# Reading an antibody interface on a clan AA aspartic protease

The target is a clan AA aspartic protease from Synechococcaceae, possibly a single domain of it: MGLIHASVQLLNPSNPDVQGLDVSALADSGAVHLCIPEHVALQLQLRELERREVVLADGRRRSVPYMGPVEVRFANRRCFTGAMVLGDEVLLGAIPMEDMDLVLQPQFQKLSVNPANPNLPLSVAK

The starting binder is an antibody Fv: VH: EVQLVQSGAEVKKPGESLRISCKGSGYTFTNFFIEWVRQMPGKGLEWMGDINARNSAITYSPSFQGHVTISADKSISTAYLQWSSLKASDTAMYYCARPLGQSVYFFGYWGQGTLVTVSS VL: DIVMTQTPLSLPVTPGEPASISCKSSQSLKHKFAVDDFLTWYLQKPGQSPQLLIYWVSNRASGVPDRFSGSGSGTDFTLKISRVEAEDVGVYYCQNDLTQLYTFGQGTKLEIK

Structure prediction before any mutation:
Amino acid sequence: MGLIHASVQLLNPSNPDVQGLDVSALADSGAVHLCIPEHVALQLQLRELERREVVLADGRRRSVPYMGPVEVRFANRRCFTGAMVLGDEVLLGAIPMEDMDLVLQPQFQKLSVNPANPNLPLSVAK
Amino acid sequence: EVQLVQSGAEVKKPGESLRISCKGSGYTFTNFFIEWVRQMPGKGLEWMGDINARNSAITYSPSFQGHVTISADKSISTAYLQWSSLKASDTAMYYCARPLGQSVYFFGYWGQGTLVTVSS
Amino acid sequence: DIVMTQTPLSLPVTPGEPASISCKSSQSLKHKFAVDDFLTWYLQKPGQSPQLLIYWVSNRASGVPDRFSGSGSGTDFTLKISRVEAEDVGVYYCQNDLTQLYTFGQGTKLEIK
């Protein structure tokens, strides 16, 4: 039940002149979206796409920016997604992990490419 | 000026090994993928796979997985395509290419091609 | 795998006349975070490497004349040349760049008749 961090790269596909960021992300299948701190959003020069309401742990509602697009890269995988601007660390939620066909391996305390599909993600098929 | 310069033409016999190269210049090599494309004589383009020059992560087309090895040496801004045992059916033109930008996947820059001829 | 099917495979054209090339994908090339679909066109002139012609359906690459235009959406795409010139001869390829498995159409050879 330990925390699993993974090295990922975040990029802004709308502005290829912005240098991508190598970050440590908390892999959390309990979260839905990619979440990023404000300073990461500023460094990537992301654009606000919309605002979204989140429910905090104490039950209160909060409106946060949903920004992007963001390219997320992990190992040989990549996806395009939006990011919730919330919190003080990068949080890799279920949507980007599913899009890239990633799995948590608690026995090794790591995030990995789905071993059933090591070359290409299953999620590219329709 | 972005350039991809490939190694010269090769004439080989079946069963021999071969490594061809693609050297990138005029840009930051580790910011981009290098793509490999095969063109058999008189045929169309086939994507073979690519490598992320930053972390050396590789994706192969299923048709080429297990048949070639893609690698890179970022210290000399060079990507490689390698066969451990060539077959006559490996006779083709091989191109390397780079995406136009960091987060796009259409190939804006192409090497000049390396002709590989495998004959007994 | 997304299969890309081009028609026609051979296209003889009289100079000055229009030309049209069709590309169909086996799956939609739309992405919810993109303005256009992920369809790209290349031209390979005789004896040369391929060159980028049009990206994301309708965006001309630098230096490409405005007689070239791209259109379409979803699974059906078209490349048009309003007035064919002798320098336009070569093989035209469409490409899926939506997924990590990039696939090309078979190619359309444009020739002056």

H: and L: mark heavy- and light-chain residues, numbered sequentially along each chain; unprefixed residues belong to the target. All structures and binding effects here are computed, and none is measured.

The site combines strands and loops. CDR-H2 lies against the loop at A75 and N76, CDR-H3 meets the charged strand residues E71 and R73, CDR-L3 reaches R77 and R78, and CDR-L1 covers F80 to G82. Each variant is compared with the reference, the best design so far.

## 1. H:F33L + L:H31D + L:T99D + L:Y102I

H:F33 rests on R73, L:H31 on F80 and L:T99 on V124, while L:Y102 hydrogen-bonds to R78. With these replacements, predicted affinity will probably stay put, so the reference stands.

Only L:D99 keeps steady contact, adding a backbone hydrogen bond to R78 as L:Q100 loses one. The three removed rings appear dispensable, unless the aspartate compensates.

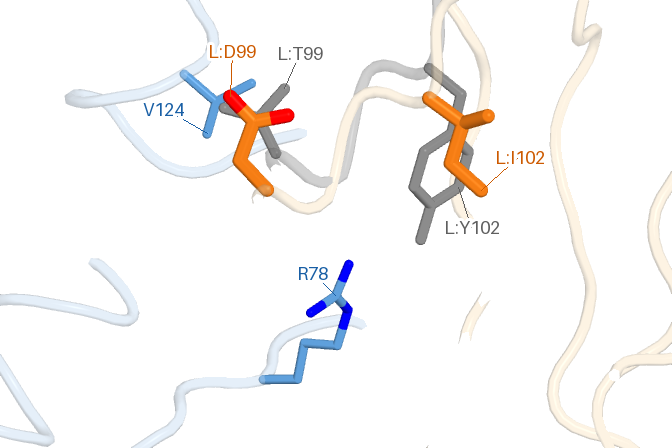
L:T99D and L:Y102I beside R78 and V124, with old side chains gray, new ones orange and target residues blue. The close-ups each come from a single predicted structure, whose polar contacts are dashed; the text counts only contacts that most of the models share.

## 2. H:N31T + H:Y105V + L:T99P + L:L101G

H:N31 grazes Q19 and R73. H:Y105 hydrogen-bonds to E71, R73 and R78 and packs against F80; L:T99 touches V124, and L:L101 touches L120. The takeaway is that predicted binding deteriorates sharply.

No reliable pose emerges. Valine offers neither tyrosine's hydroxyl nor its ring, making H:Y105V a suspect, though it is not isolated.

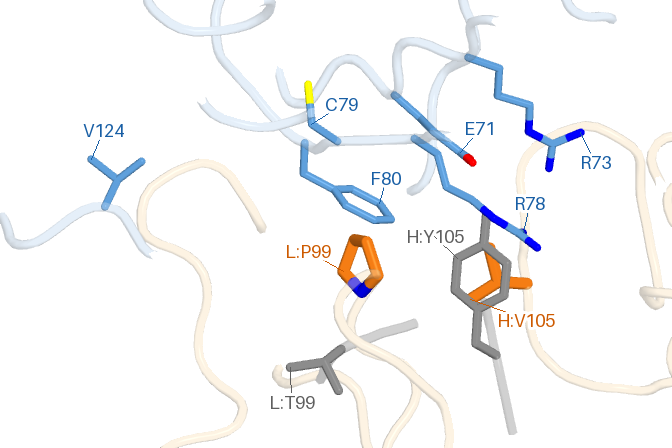
H:Y105V and L:T99P with E71, R73, R78, F80 and V124.

## 3. L:N59D

L:N59, in CDR-L2, has no lasting contact with the target. The prediction flags an affinity gain, and this variant becomes the reference.

The aspartate also stays out of contact, so the interface does not explain the gain.

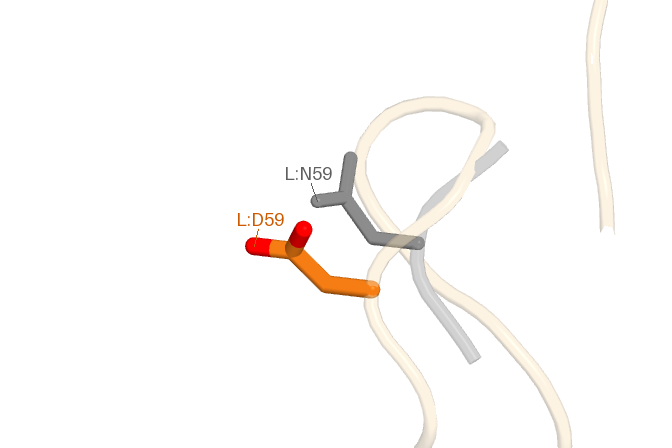
L:N59D, with no target residue near enough to draw.

## 4. H:N55S + H:Q102E + H:S103G + L:F33I

H:N55 hydrogen-bonds to the A75 backbone, and the H:Q102 backbone to R73. H:S103 bonds to E71 and packs against L11 and P13, while L:F33 lies on L49, Y66, T81 and G82. There is reason to expect much weaker binding.

H:E102 finds other partners and L:I33 keeps its patch, but H:S55 and H:G103 only brush the target. Their lost hydrogen bonds may contribute.

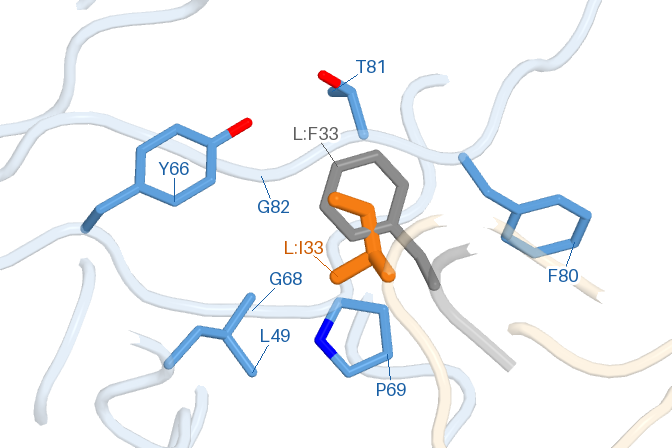
L:F33I among L49, Y66, P69, T81 and G82.

## 5. H:S103R + H:Y105E + L:F33Y + L:L98I

H:S103 and H:Y105 both bond to E71, L:F33 covers the L49/Y66 patch, and L:L98 skims R78. The computed verdict on binding is much worsened.

The complex cannot be placed confidently. Arginine may crowd the serine's space, and glutamate could repel E71, but neither effect is separable here.

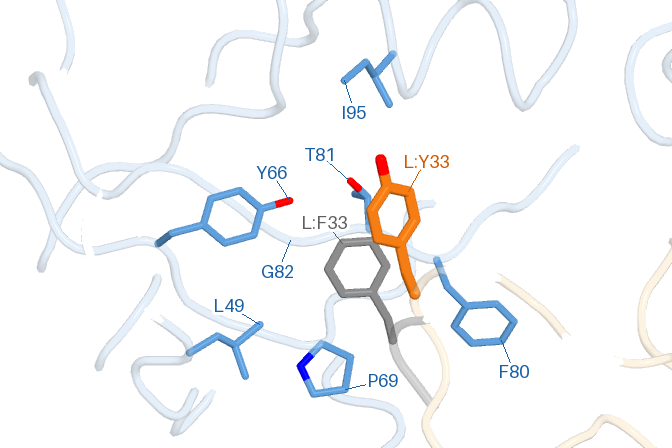
L:F33Y with L49, Y66, P69, T81 and G82.

## 6. H:N31S + H:N55S + H:A57G + H:G108A

H:N31 now bonds to Q19. H:N55 bonds to the A75 backbone, H:A57 sits against A75 and N76, and H:G108 makes no steady contact. After these replacements, modelled affinity falls steeply.

H:S55 keeps the A75 bond this time, but H:S31 loses Q19 and H:G57 hardly reaches the loop. Shorter side chains plausibly loosen the fit.

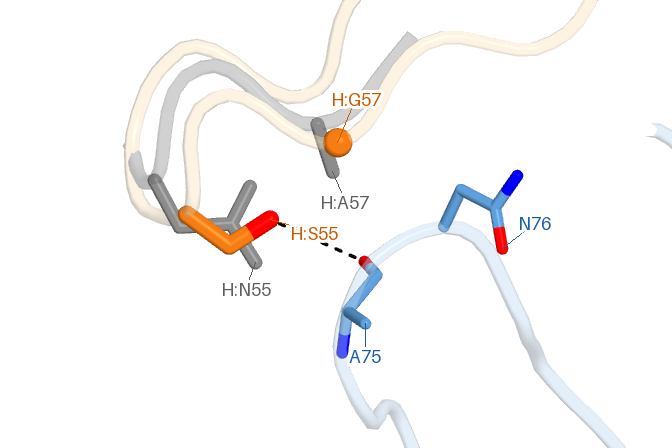
H:A57G and H:N55S beside A75 and N76.

## 7. L:F33D

The L:F33 ring packs against L49, Y66, T81 and G82. Here the takeaway is a large predicted loss of binding.

No dependable pose remains, and a single replacement is responsible. This largely nonpolar patch probably cannot repay the cost of stripping water from a carboxylate.

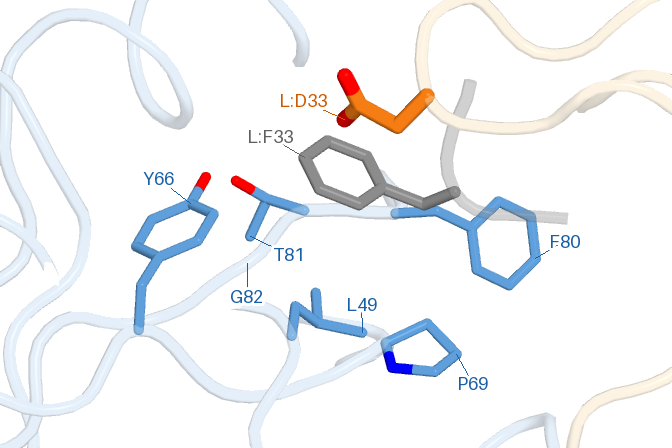
L:F33D, superimposed on the reference pose, with L49, Y66, T81 and G82.

## 8. H:G101A + L:K32P + L:A34F + L:D97T

H:G101 grazes P16 and L:D97 grazes R78; L:K32 and L:A34 lack steady contacts. The model flags an affinity gain, and all four replacements carry forward.

L:F34 packs against P13, P69 and F80, and H:A101 meets P16. L:P32 remains out of contact, and L:T97 still only skims R78. The added nonpolar packing may outweigh contacts lost elsewhere at Q19 and R73, although no replacement can take sole credit.

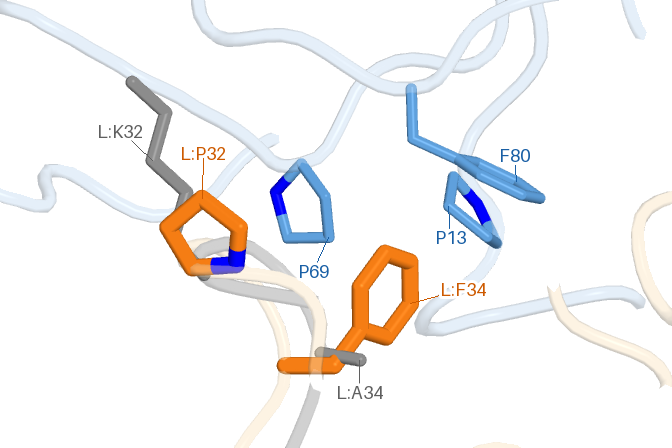
L:A34F and L:K32P with P13, P69 and F80.

## 9. H:I58M + H:S103R + L:F33W + L:F38I

The H:I58 backbone bonds to N76, H:S103 bonds to E71, L:F33 occupies its patch, and L:F38 touches F80. We can expect binding to be far weaker.

H:M58 preserves the backbone bond and L:W33 keeps the patch, but L:I38 leaves F80. H:R103 forms no salt bridge with E71, a reminder that opposite charges also need suitable geometry. Either lost contact could matter.

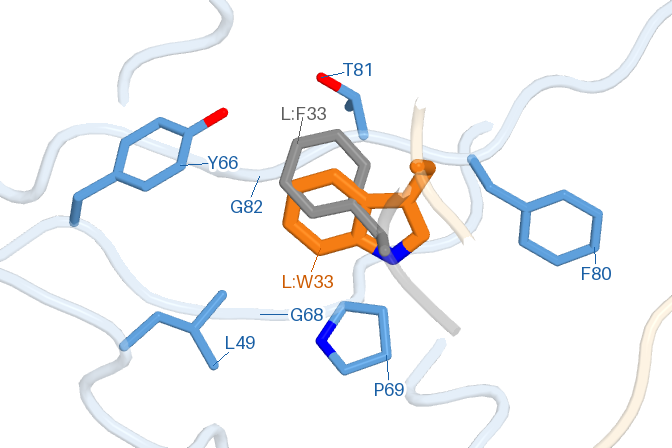
L:F33W among L49, Y66, P69, T81 and G82.

## 10. H:T59Y + H:Q102M + H:S103Y + L:F34I

H:T59 bonds to the N76 backbone and touches L120, while H:Q102 brushes L11, P16 and G20. H:S103 bonds to E71, and L:F34 packs on P13, P69 and F80. The predicted verdict is that binding worsens greatly.

The pose becomes uncertain. Tyrosine may be too bulky at H:103, but the other replacements could share the blame.

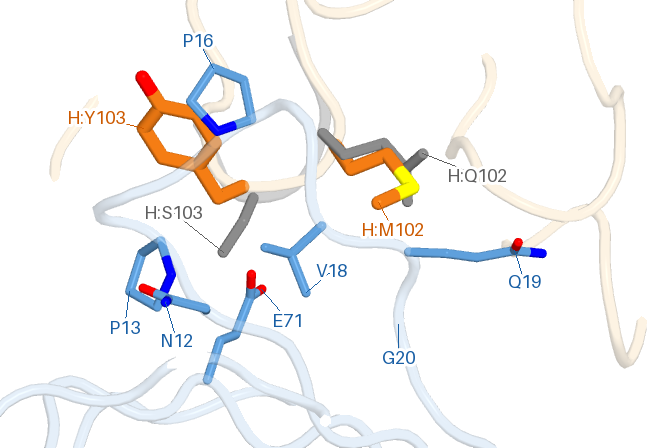
H:S103Y and H:Q102M near P13, P16, Q19, G20 and E71.

## 11. L:Q100G

L:Q100 hydrogen-bonds to the backbone at N76 and R78 and lies along R77 and R78. With glycine here, predicted affinity decreases.

L:G100 hardly touches R78, and its neighbors lose V124. The glutamine probably anchors CDR-L3, its length allowing the amide to reach the target backbone.

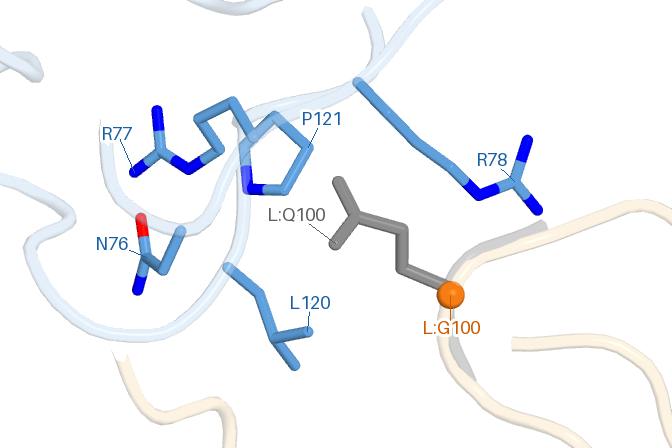
L:Q100G with N76, R77, R78, L120 and P121.

## 12. H:A57V

H:A57 sets its methyl group against A75 and N76. The takeaway from the model is that binding deteriorates severely.

Valine touches the same residues, yet distant contacts shift: H:S103 loses L11 and CDR-L3 loses V124. Its branched side chain may nudge the whole binder. Together with variant 6, this suggests a space sized for alanine.

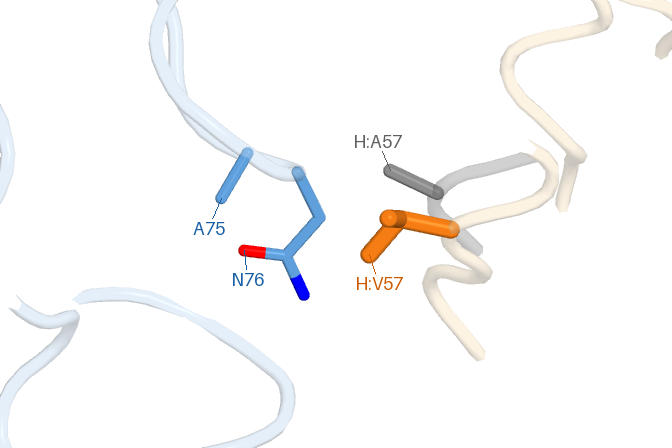
H:A57V against A75 and N76.

## 13. H:F33P + H:N55T + H:S103N + L:Q100Y

H:F33 now only grazes R73. H:N55 bonds to A75, H:S103 to E71, and L:Q100 to N76 and R78. The prediction flags a large affinity loss.

No trustworthy pose is found. Several hydrogen-bonding side chains change shape together, so the cause remains unresolved.

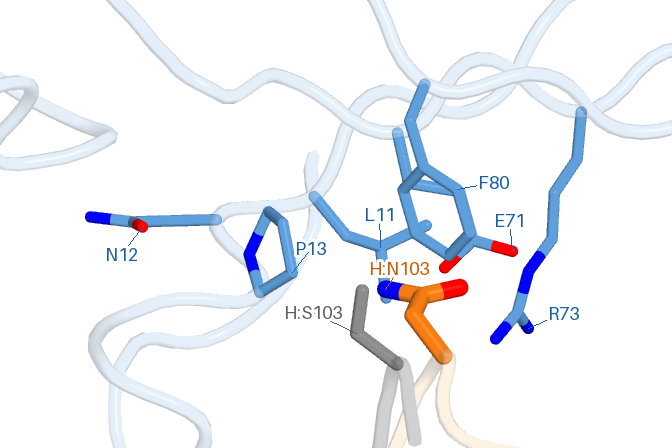
H:S103N, superimposed on the reference pose, with L11, P13, E71 and R73.

## 14. H:A101G + H:S103D

H:A101 touches P16, and H:S103 packs against L11 and P13 while bonding to E71. There is reason to expect a much weaker complex.

H:G101 lets go of P16. H:D103 still packs but loses the E71 bond, plausibly because both residues are acidic. Earlier references tolerate glycine at H:101, which casts suspicion on the aspartate without isolating it.

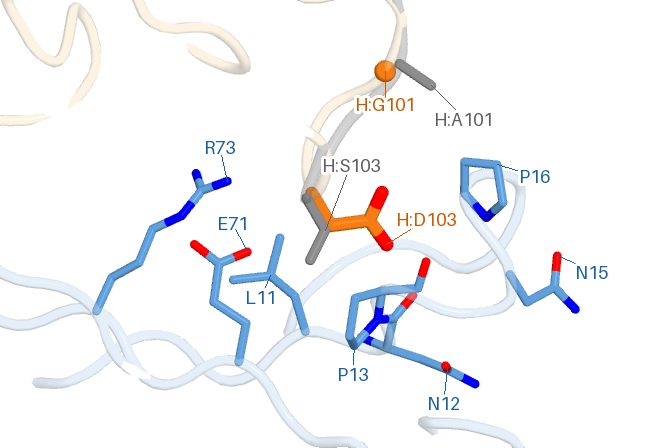
H:S103D and H:A101G with L11, P13, P16 and E71.

## 15. H:F33Y + H:V104S

H:F33 brushes R73, and H:V104 has no steady partner. The computed verdict is improved binding, making this variant the reference.

H:Y33 packs against R73, while H:S104 remains out of contact. H:N31 and H:Q102 bond to Q19, and H:Q102 regains its backbone bond to R73. An aromatic face suits arginine's flat guanidinium group, though either replacement could be settling the loops.

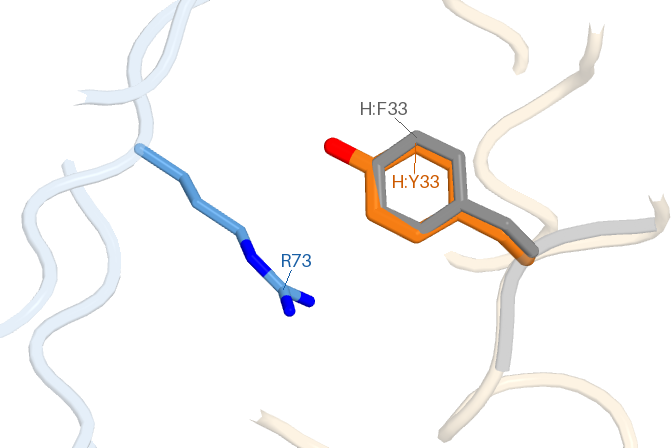
H:F33Y beside R73.

## 16. H:T59R

H:T59 bonds to the N76 backbone and packs against L120. With arginine here, modelled affinity stays about level, and the reference is kept.

H:R59 touches N76 and L120 but loses the hydrogen bond and brings positive charge near R78, which also loses its bond to L:Y102. New contacts, including a backbone bond from L:T99 to R78, may compensate.

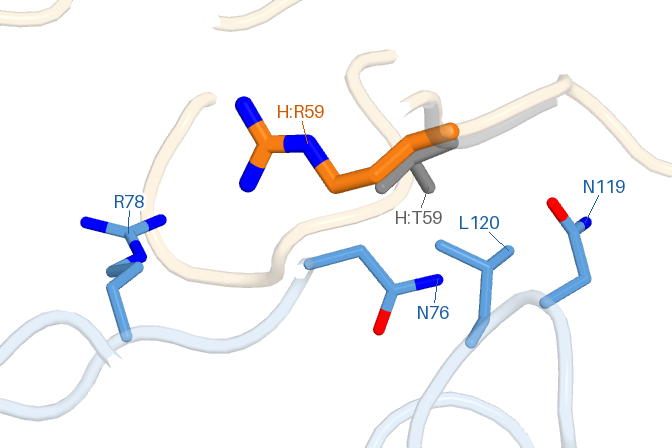
H:T59R with N76, R78, N119 and L120.

## What the target asks of a binder

The best design is variant 15, which carries H:F33Y + H:G101A + H:V104S + L:K32P + L:A34F + L:N59D + L:D97T. It has a confident modelled interface and is predicted to bind far better than the starting Fv.

Final sequence: VH: EVQLVQSGAEVKKPGESLRISCKGSGYTFTNFYIEWVRQMPGKGLEWMGDINARNSAITYSPSFQGHVTISADKSISTAYLQWSSLKASDTAMYYCARPLAQSSYFFGYWGQGTLVTVSS VL: DIVMTQTPLSLPVTPGEPASISCKSSQSLKHPFFVDDFLTWYLQKPGQSPQLLIYWVSDRASGVPDRFSGSGSGTDFTLKISRVEAEDVGVYYCQNTLTQLYTFGQGTKLEIK

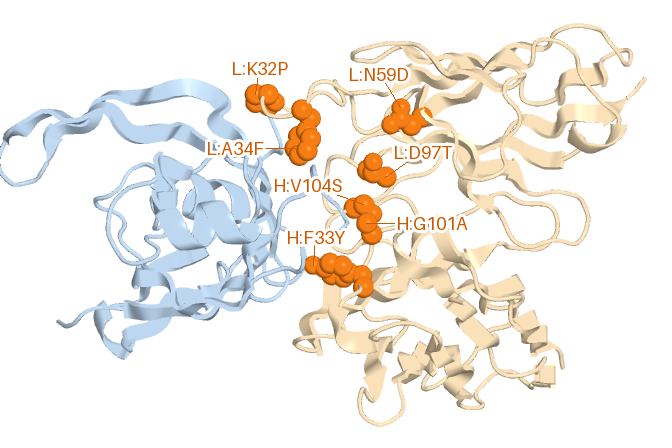
The final complex, with the target pale blue, the binder pale orange and side chains that differ from the start as orange spheres.

Single replacements give the clearest lessons. The predictions favor phenylalanine at L:33 on the L49/Y66 patch, alanine at H:57 against A75 and N76, and glutamine at L:100 reaching the target backbone. They disfavor an acid at L:33, a branched side chain at H:57 and a missing one at L:100, while H:59 tolerates arginine.

Combined replacements give more tentative support to a small hydroxyl at H:103 and tyrosine at H:105, both bonding to E71, and to asparagine at H:55. Every variant altering these positions fares far worse, and bulk or negative charge beside E71 looks especially risky. Around this polar core, the predictions favor designs with nonpolar packing from L:F34 on P13, P69 and F80 and from H:A101 on P16, and with the H:Y33 ring against R73.